Changes to an antibody Fv against a Eubacteriales thioredoxin

A methionine lodged between the two active-site cysteines is the most distinctive residue of this site on thioredoxin from Eubacteriales. From there the surface runs along a helix and across a neighbouring loop, mixing nonpolar side chains with charged ones. The binder is an antibody Fv. All structures and outcomes here are computed predictions, untested by experiment.

Target sequence: MIEEIKNSEEFENEIKSNAIVFADFYATWCMPCKMMSGIIDEIAKEHQEVKFIKIDVDQNTELAIKYNVMSIPTMIIFKNGNTSKTFIGVTDKSEIIAEF

Starting Fv: VH: DVQLQESGPSLVKPSQTLSLTCSVTGDTIEYEFWSWIRKFPGNRLEYMGFVDHEGDSEYNPSLKSRISITRDTSKNQYYLDLNSVTTEDTATYYCANTTMRYWGQGTLVTVSA VL: DIVLTQSPATLSVTPGNSVSLSCRASQSVGTVLHWYQQKSHESPRLLIKYASHSISGIPSRFSGSGSGTDFTLSINSVETEDFGMYFCQQGLVFPFTFGGGTKLEIK

The two are predicted to dock like this:
Amino acid sequence: MIEEIKNSEEFENEIKSNAIVFADFYATWCMPCKMMSGIIDEIAKEHQEVKFIKIDVDQNTELAIKYNVMSIPTMIIFKNGNTSKTFIGVTDKSEIIAEF
Amino acid sequence: DVQLQESGPSLVKPSQTLSLTCSVTGDTIEYEFWSWIRKFPGNRLEYMGFVDHEGDSEYNPSLKSRISITRDTSKNQYYLDLNSVTTEDTATYYCANTTMRYWGQGTLVTVSA
Amino acid sequence: DIVLTQSPATLSVTPGNSVSLSCRASQSVGTVLHWYQQKSHESPRLLIKYASHSISGIPSRFSGSGSGTDFTLSINSVETEDFGMYFCQQGLVFPFTFGGGTKLEIK
């Protein structure tokens, strides 16, 4: 359900192709990221209008730098290709949904 | 909004098992991590452990041989079992959600003969 | 386990004055440090997440700073409802741990 982004080209294509994109910047060793992934899965099931993608910062350091990801998890909502909202750390579902 | 409520006995005898229930309303428990925290007399807080969104649990090593945290998504509840209690387990017990923004009101459990 | 040392243990303040509470970690926790307030007979209340990020519904007079091992909670112009216990908590390394608390009391 949540698409893994492999490189910058895939990332840019998703942002430009979808009206609303929710991007999760994570790492596989990150316990807070595991906590957040459950919440994201729930939101994705309830909000089919949003494209959900995830970016492993260890495999995509260029993207992490570009979006100034300084701690994980960091989630970013893009609307019509532009950054709309950034969330730092594990974030409650209601806070995220309010920004769609 | 999510609301949490602890329930269970307020008095447990030494060597028995302390069993508490956290009832969650306002959202399903299926997708989050759910925690138990306790506060001892003297204001020391201890994170006891969690049950994750797959039903797997992690426990504070100080409690590992005595603690079990489980959930029942059909009842929207999760549980604490603490075996072989002593008077040193006297504390206020709290349940909390993943971000620990939403807490139950706490239940004082006294361990006494 | 990561030990969080809070200082001072007790802080007496006249309402209207500003204060800073300290939390020091025994090893780096990055920015994964959270602050809670607990008043008598109440549950802990999350004030600040990830060292410096605000929580909806918490007065703006509460702010946090720091990274690594040294963290500060600041309360600008303390109000009478602010008296109580304050705890820091690290969420980077399991088991998660809390500091011993700072009691904020009226001078």

Numbering is sequential along each chain and follows no antibody scheme. Each candidate is built on the incumbent, the best design so far, and compared with it.

1. The changes are heavy-chain Y31W + light-chain Y50M. Heavy-chain Y31, in CDR-H1, lies against target E42 and K45. Light-chain Y50, in CDR-L2, rests on target G89 and hydrogen-bonds to the backbone of target V90. The sequence containing both changes is predicted to bind far more tightly and becomes the incumbent. The tryptophan extends to target D41, while the methionine covers target I88 and G89. Light-chain K49 now hydrogen-bonds to the backbone of target I88 and V90, light-chain F96 reaches target M31, and heavy-chain H53 leaves target K34. The flexible methionine may give the lysine room to approach the loop, but this pair cannot show which change earns the gain.

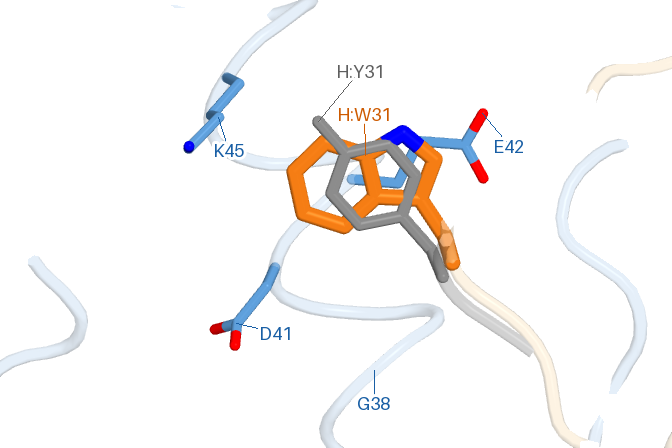
Heavy-chain Y31W beside target G38, D41, E42 and K45, with the old side chain gray, the new one orange and the target residues blue. Each close-up shows one of several predicted models, with close polar atoms joined by dashes; the discussion ignores those that don't recur across predictions.

2. Light-chain V93T puts a hydroxyl on a CDR-L3 residue that has no lasting contact with the target. The call on predicted binding is neutral, and the incumbent stays. Threonine also makes no stable contact, so a swap between similar shapes probably goes unnoticed here.

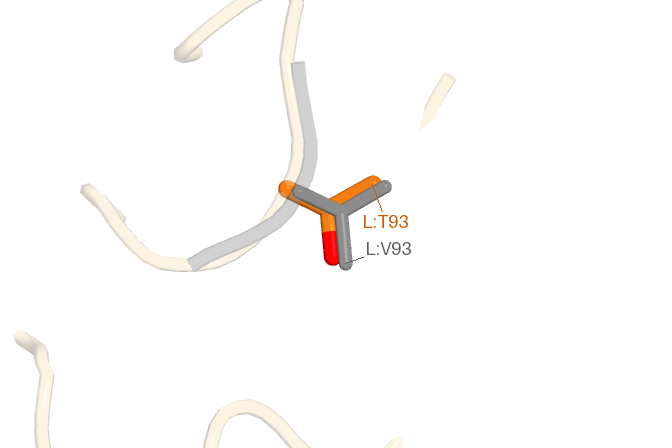
Light-chain V93T, with no target residue near enough to draw.

3. Light-chain L92P replaces a CDR-L3 leucine that only grazes target M31. The change makes predicted binding much weaker and is dropped. No reliable bound arrangement emerges, so there are no new contacts to read. Proline restricts the backbone and removes its amide hydrogen, which could distort the loop.

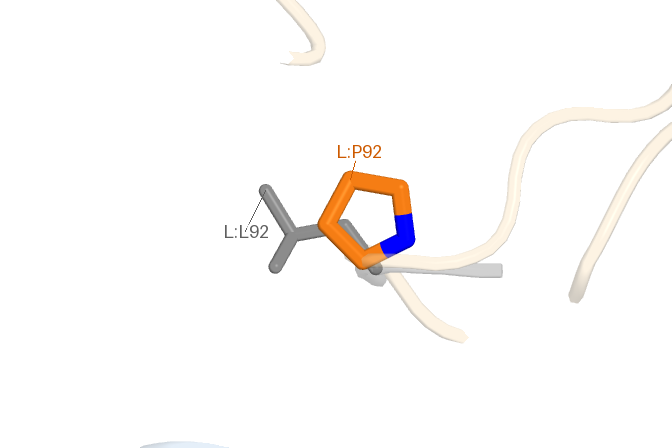
Light-chain L92P, with no target residue within drawing range.

4. This candidate carries heavy-chain E32Y + E54D. In CDR-H1, E32 leans on target I39 and sits near the like charge of target D92; in CDR-H2, E54 has no regular partner. The pair is flagged as a predicted affinity loss and is not kept. The tyrosine touches target I39 and E42 and hydrogen-bonds to the latter, while the aspartate stays out of contact. Added contacts and relief of a repulsion would ordinarily help, so the contacts do not explain the result.

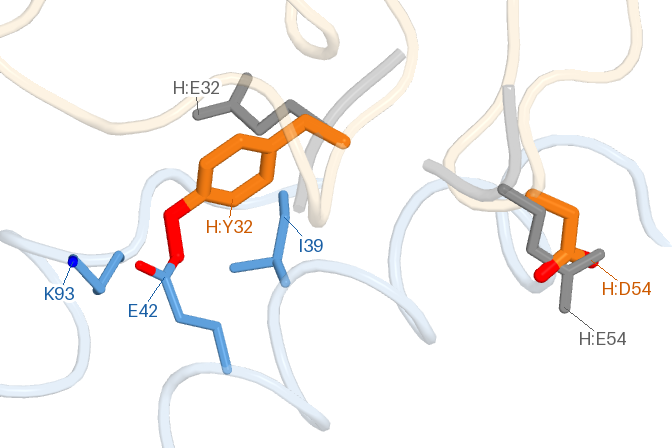
Heavy-chain E32Y + E54D, with target I39, E42 and K93.

5. Heavy-chain F33T shrinks a CDR-H1 residue whose ring lies on target K34 and M35. Relative to the incumbent, it makes the Fv a better predicted binder, and it is carried forward. Threonine keeps only the contact with target M35, but other residues close in. Heavy-chain W31 forms a backbone-to-backbone hydrogen bond with target I39, heavy-chain F50 reaches target M35, and light-chain F94 reaches target M31. Removing the ring probably lets the surrounding loops settle against the helix.

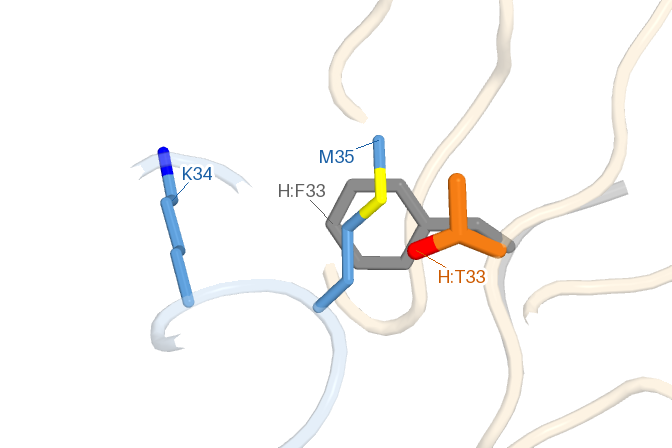
Heavy-chain F33T next to target K34 and M35.

6. Light-chain L92P is tried on the new incumbent, where the leucine brushes target W29. Once the proline is in the sequence, affinity is expected to be far lower, and the incumbent stands. The proline has no stable target contact. Heavy-chain H53 and E54 engage target K34, by packing and a salt bridge respectively, and heavy-chain R101 pairs with target D92, yet these additions do not compensate. A large loss in both backgrounds suggests that proline disturbs the shape of CDR-L3, which presents light-chain F94 and F96 to the target methionines.

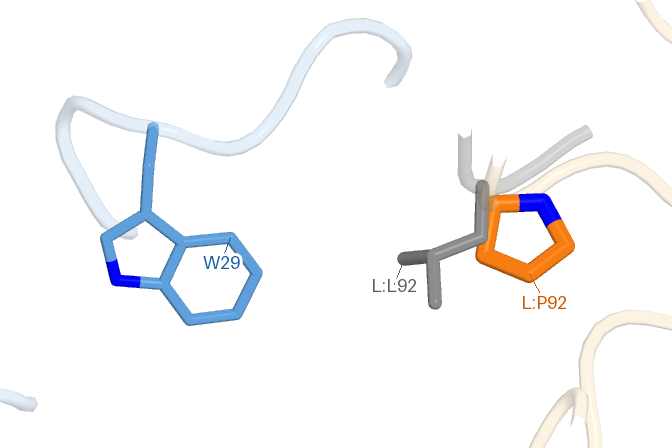
Light-chain L92P with target W29.

7. Heavy-chain E32Y now comes alone, replacing the glutamate that touches target I39 near target D92. The sequence containing it is predicted to bind more loosely and is set aside. Tyrosine again meets target I39 and hydrogen-bonds to target E42, but heavy-chain T98 loses target M35. The bulky ring may make its own contacts at the expense of the fit nearby. This change could by itself account for the loss in candidate 4.

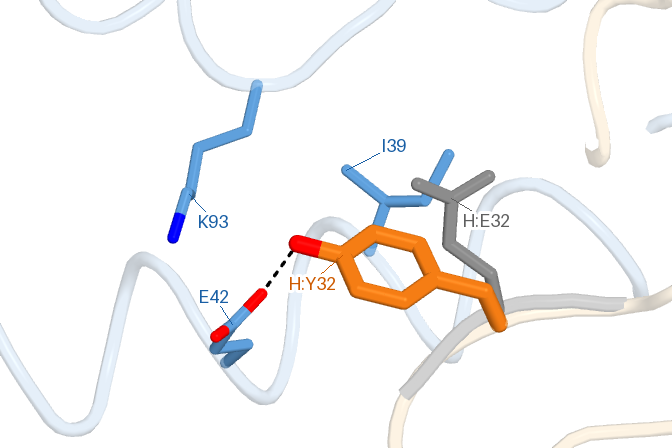
Heavy-chain E32Y among target I39, E42 and K93.

8. Heavy-chain N97G removes a CDR-H3 side chain that hydrogen-bonds to target D92. The call on computed binding is strongly unfavorable, so asparagine stays. Glycine holds no contact with the target, and heavy-chain E32 is no longer close to target D92. The lost hydrogen bond is a likely cause, although glycine may also loosen the loop.

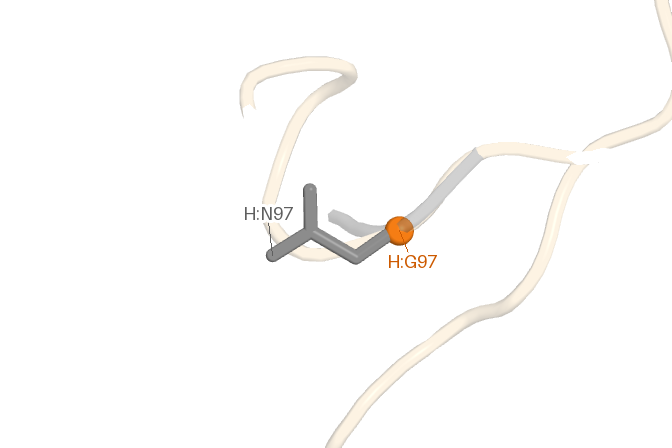
Heavy-chain N97G, with the old binder overlaid on the new pose and no target residue close enough to draw.

9. The changes are light-chain V32D + V93T. V32, in CDR-L1, skims target P32, and V93 has no persistent target contact. Together they make predicted binding stronger, and both enter the incumbent. The aspartate still only skims target P32 and the threonine remains unengaged, so the contacts offer no explanation. The neutral result in candidate 2 points toward V32D as the contributor, though that test used an earlier incumbent.

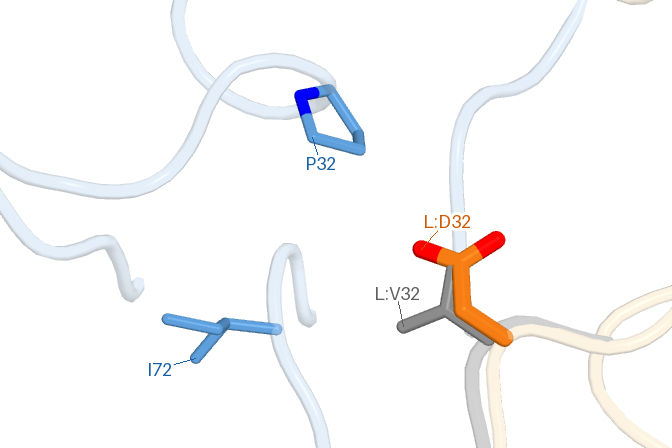
Light-chain V32D near target P32 and I72.

10. Heavy-chain W31Y + E32G alters adjacent CDR-H1 positions. The tryptophan covers target D41, E42 and K45 and shares a backbone hydrogen bond with target I39, which the glutamate also touches. The flag on this pair is a predicted loss of affinity, and neither change is kept. Tyrosine rests on target E42 and hydrogen-bonds to target K45, but the backbone bond is gone. Glycine scarcely reaches target G38 and I39, and heavy-chain F50 loses target M35. A more flexible, less well seated CDR-H1 is plausible, though the changes are not separated here.

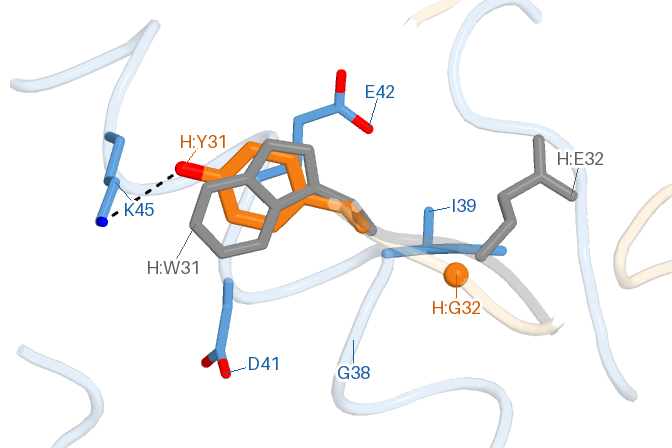
Heavy-chain W31Y + E32G with target G38, I39, D41, E42 and K45.

11. Next is heavy-chain D27R + T98F. In CDR-H1, D27 forms a salt bridge with target K93 while lying near target E42. In CDR-H3, T98 nestles among target M35, I39 and V90. Relative to the incumbent, the pair makes a much poorer binder in the prediction and is discarded. Arginine pairs with target D92 instead of K93, and phenylalanine keeps target M35 and V90 but trades I39 for P32. Heavy-chain R101 gains contact with target D92 and a salt bridge to E95, while heavy-chain T99 loses target T91. The charge reversal, the oversized ring or both may shift the binder out of register.

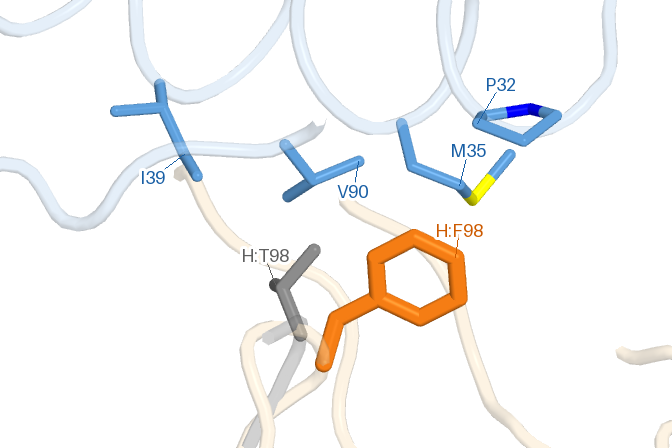
Heavy-chain T98F with target P32, M35, I39 and V90.

12. Heavy-chain T33Y + T98H puts rings in place of two threonines. Both touch target M35, and heavy-chain T98 also meets target I39 and V90. With these changes in the sequence, affinity is expected to be lower, so the threonines remain. Tyrosine lies on target K34 and M35, as the original phenylalanine did. Histidine keeps target I39 and hydrogen-bonds to the backbone of T91, but gives up M35 and V90. Heavy-chain F50 also loses target M35, while heavy-chain W31 adds target G38 and heavy-chain R101 pairs with target E95. Neither change is isolated, but the result fits a preference for small side chains around target M35.

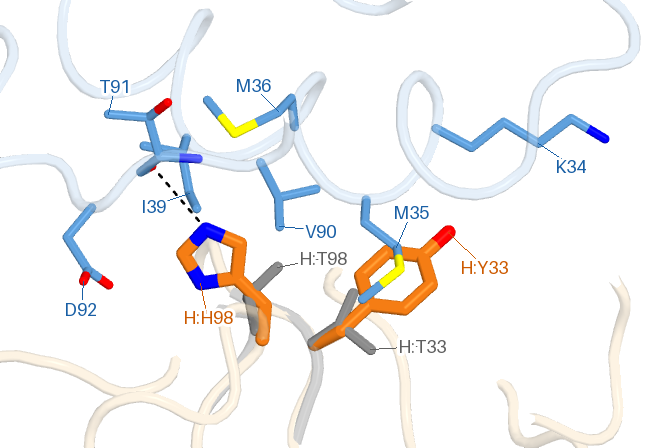
Heavy-chain T33Y + T98H with target K34, M35, M36, I39, V90, T91 and D92.

13. This candidate is heavy-chain W31Y + T99A. The tryptophan spans target D41, E42 and K45, with its backbone bonded to target I39. In CDR-H3, T99 lies along target V90, T91 and D92 and hydrogen-bonds to the last. The sequence containing both is modelled to bind about as tightly as before, and the incumbent is retained. Tyrosine keeps the backbone bond and target E42, alanine just grazes target V90 and D92, and heavy-chain R101 gains a salt bridge to target D92. Tyrosine thus seems an adequate substitute, which hints that light-chain Y50M matters more in candidate 1 and heavy-chain E32G in candidate 10.

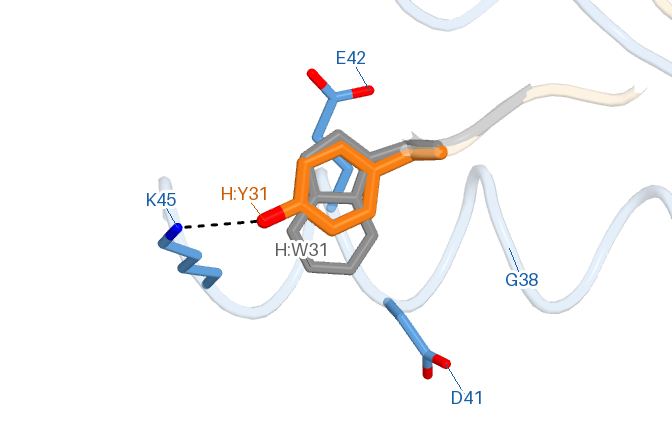
Heavy-chain W31Y beside target G38, D41, E42 and K45.

14. Heavy-chain T99A alone trims the threonine that contacts target V90, T91 and D92. The call on predicted binding is neutral, and the incumbent keeps its threonine. Alanine again makes only glancing contact and loses the hydrogen bond to target D92. The salt bridge from heavy-chain R101 to that aspartate reappears and may make up the difference. This also argues against a large gain and loss cancelling in candidate 13.

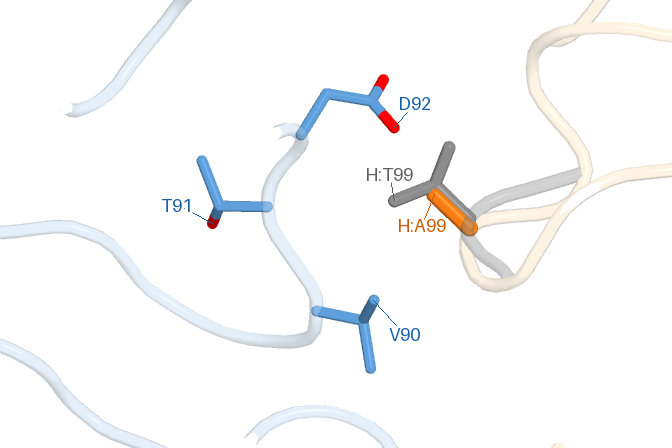
Heavy-chain T99A beside target V90, T91 and D92.

15. The changes are heavy-chain W31N + light-chain H53L. The tryptophan lies across target D41, E42 and K45, and the histidine, in CDR-L2, touches target I88. The pair makes predicted binding weaker and is not adopted. Asparagine keeps target E42 and the backbone bond to I39 but does not cover D41 or K45. Leucine still touches target I88, though light-chain K49 loses its hydrogen bond there. Heavy-chain H53 gains target K34, and light-chain T31 hydrogen-bonds to target S71. The cost may come from losing the aromatic surface in CDR-H1, from disturbing light-chain K49, or from both.

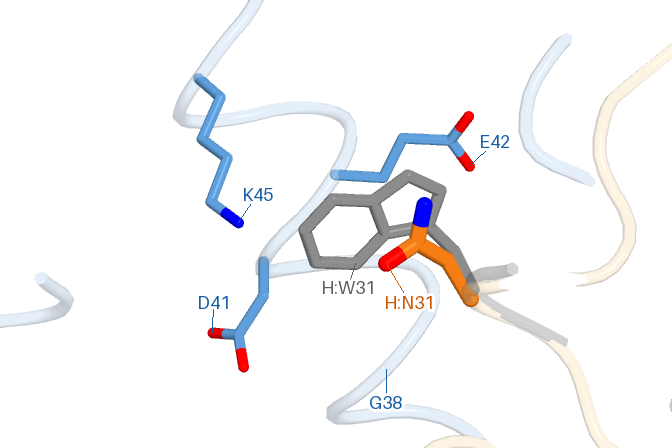
Heavy-chain W31N with target G38, D41, E42 and K45.

The best design overall is candidate 9, predicted to bind far better than the starting Fv and with a confidently modelled interface. It carries heavy-chain Y31W + F33T and light-chain V32D + Y50M + V93T.

Final Fv: VH: DVQLQESGPSLVKPSQTLSLTCSVTGDTIEWETWSWIRKFPGNRLEYMGFVDHEGDSEYNPSLKSRISITRDTSKNQYYLDLNSVTTEDTATYYCANTTMRYWGQGTLVTVSA VL: DIVLTQSPATLSVTPGNSVSLSCRASQSVGTDLHWYQQKSHESPRLLIKMASHSISGIPSRFSGSGSGTDFTLSINSVETEDFGMYFCQQGLTFPFTFGGGTKLEIK

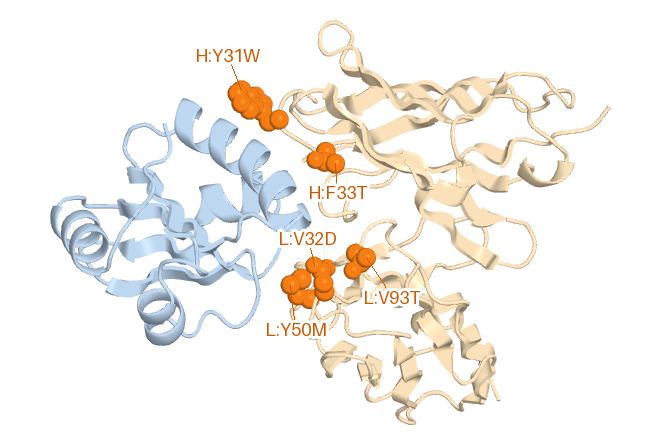
The whole final complex, with the target pale blue, the binder pale orange and the side chains that differ from the start as orange spheres.

The predictions favor a binder that surrounds target M31 and M35 with aromatic rings, supplied by heavy-chain F50 and light-chain F94 and F96, while keeping heavy-chain positions 33 and 98 small. Threonine suits both. Further along the helix, they favor tryptophan or tyrosine at heavy-chain 31 against target E42, and glutamate at heavy-chain 32 against target I39.

On the target loop, they favor heavy-chain N97 as a hydrogen-bond partner for target D92, whereas heavy-chain 99 accepts threonine or alanine. The favored design also sets light-chain M50 and H53 against target I88, bonds light-chain K49 to the nearby backbone and pairs heavy-chain D27 with target K93, though none of these is tested alone. Aspartate at light-chain 32 appears helpful for reasons that remain unclear.

The predictions argue against proline at light-chain 92, glycine at heavy-chain 97, tyrosine at heavy-chain 32 and a large ring at heavy-chain 33. On the weaker evidence of paired changes, they also discourage heavy-chain D27R, W31N and E32G, rings at heavy-chain 98, and light-chain H53L. Around target M35 and I39, they favor side chains that let their neighbours sit close over bulky ones that add contacts of their own.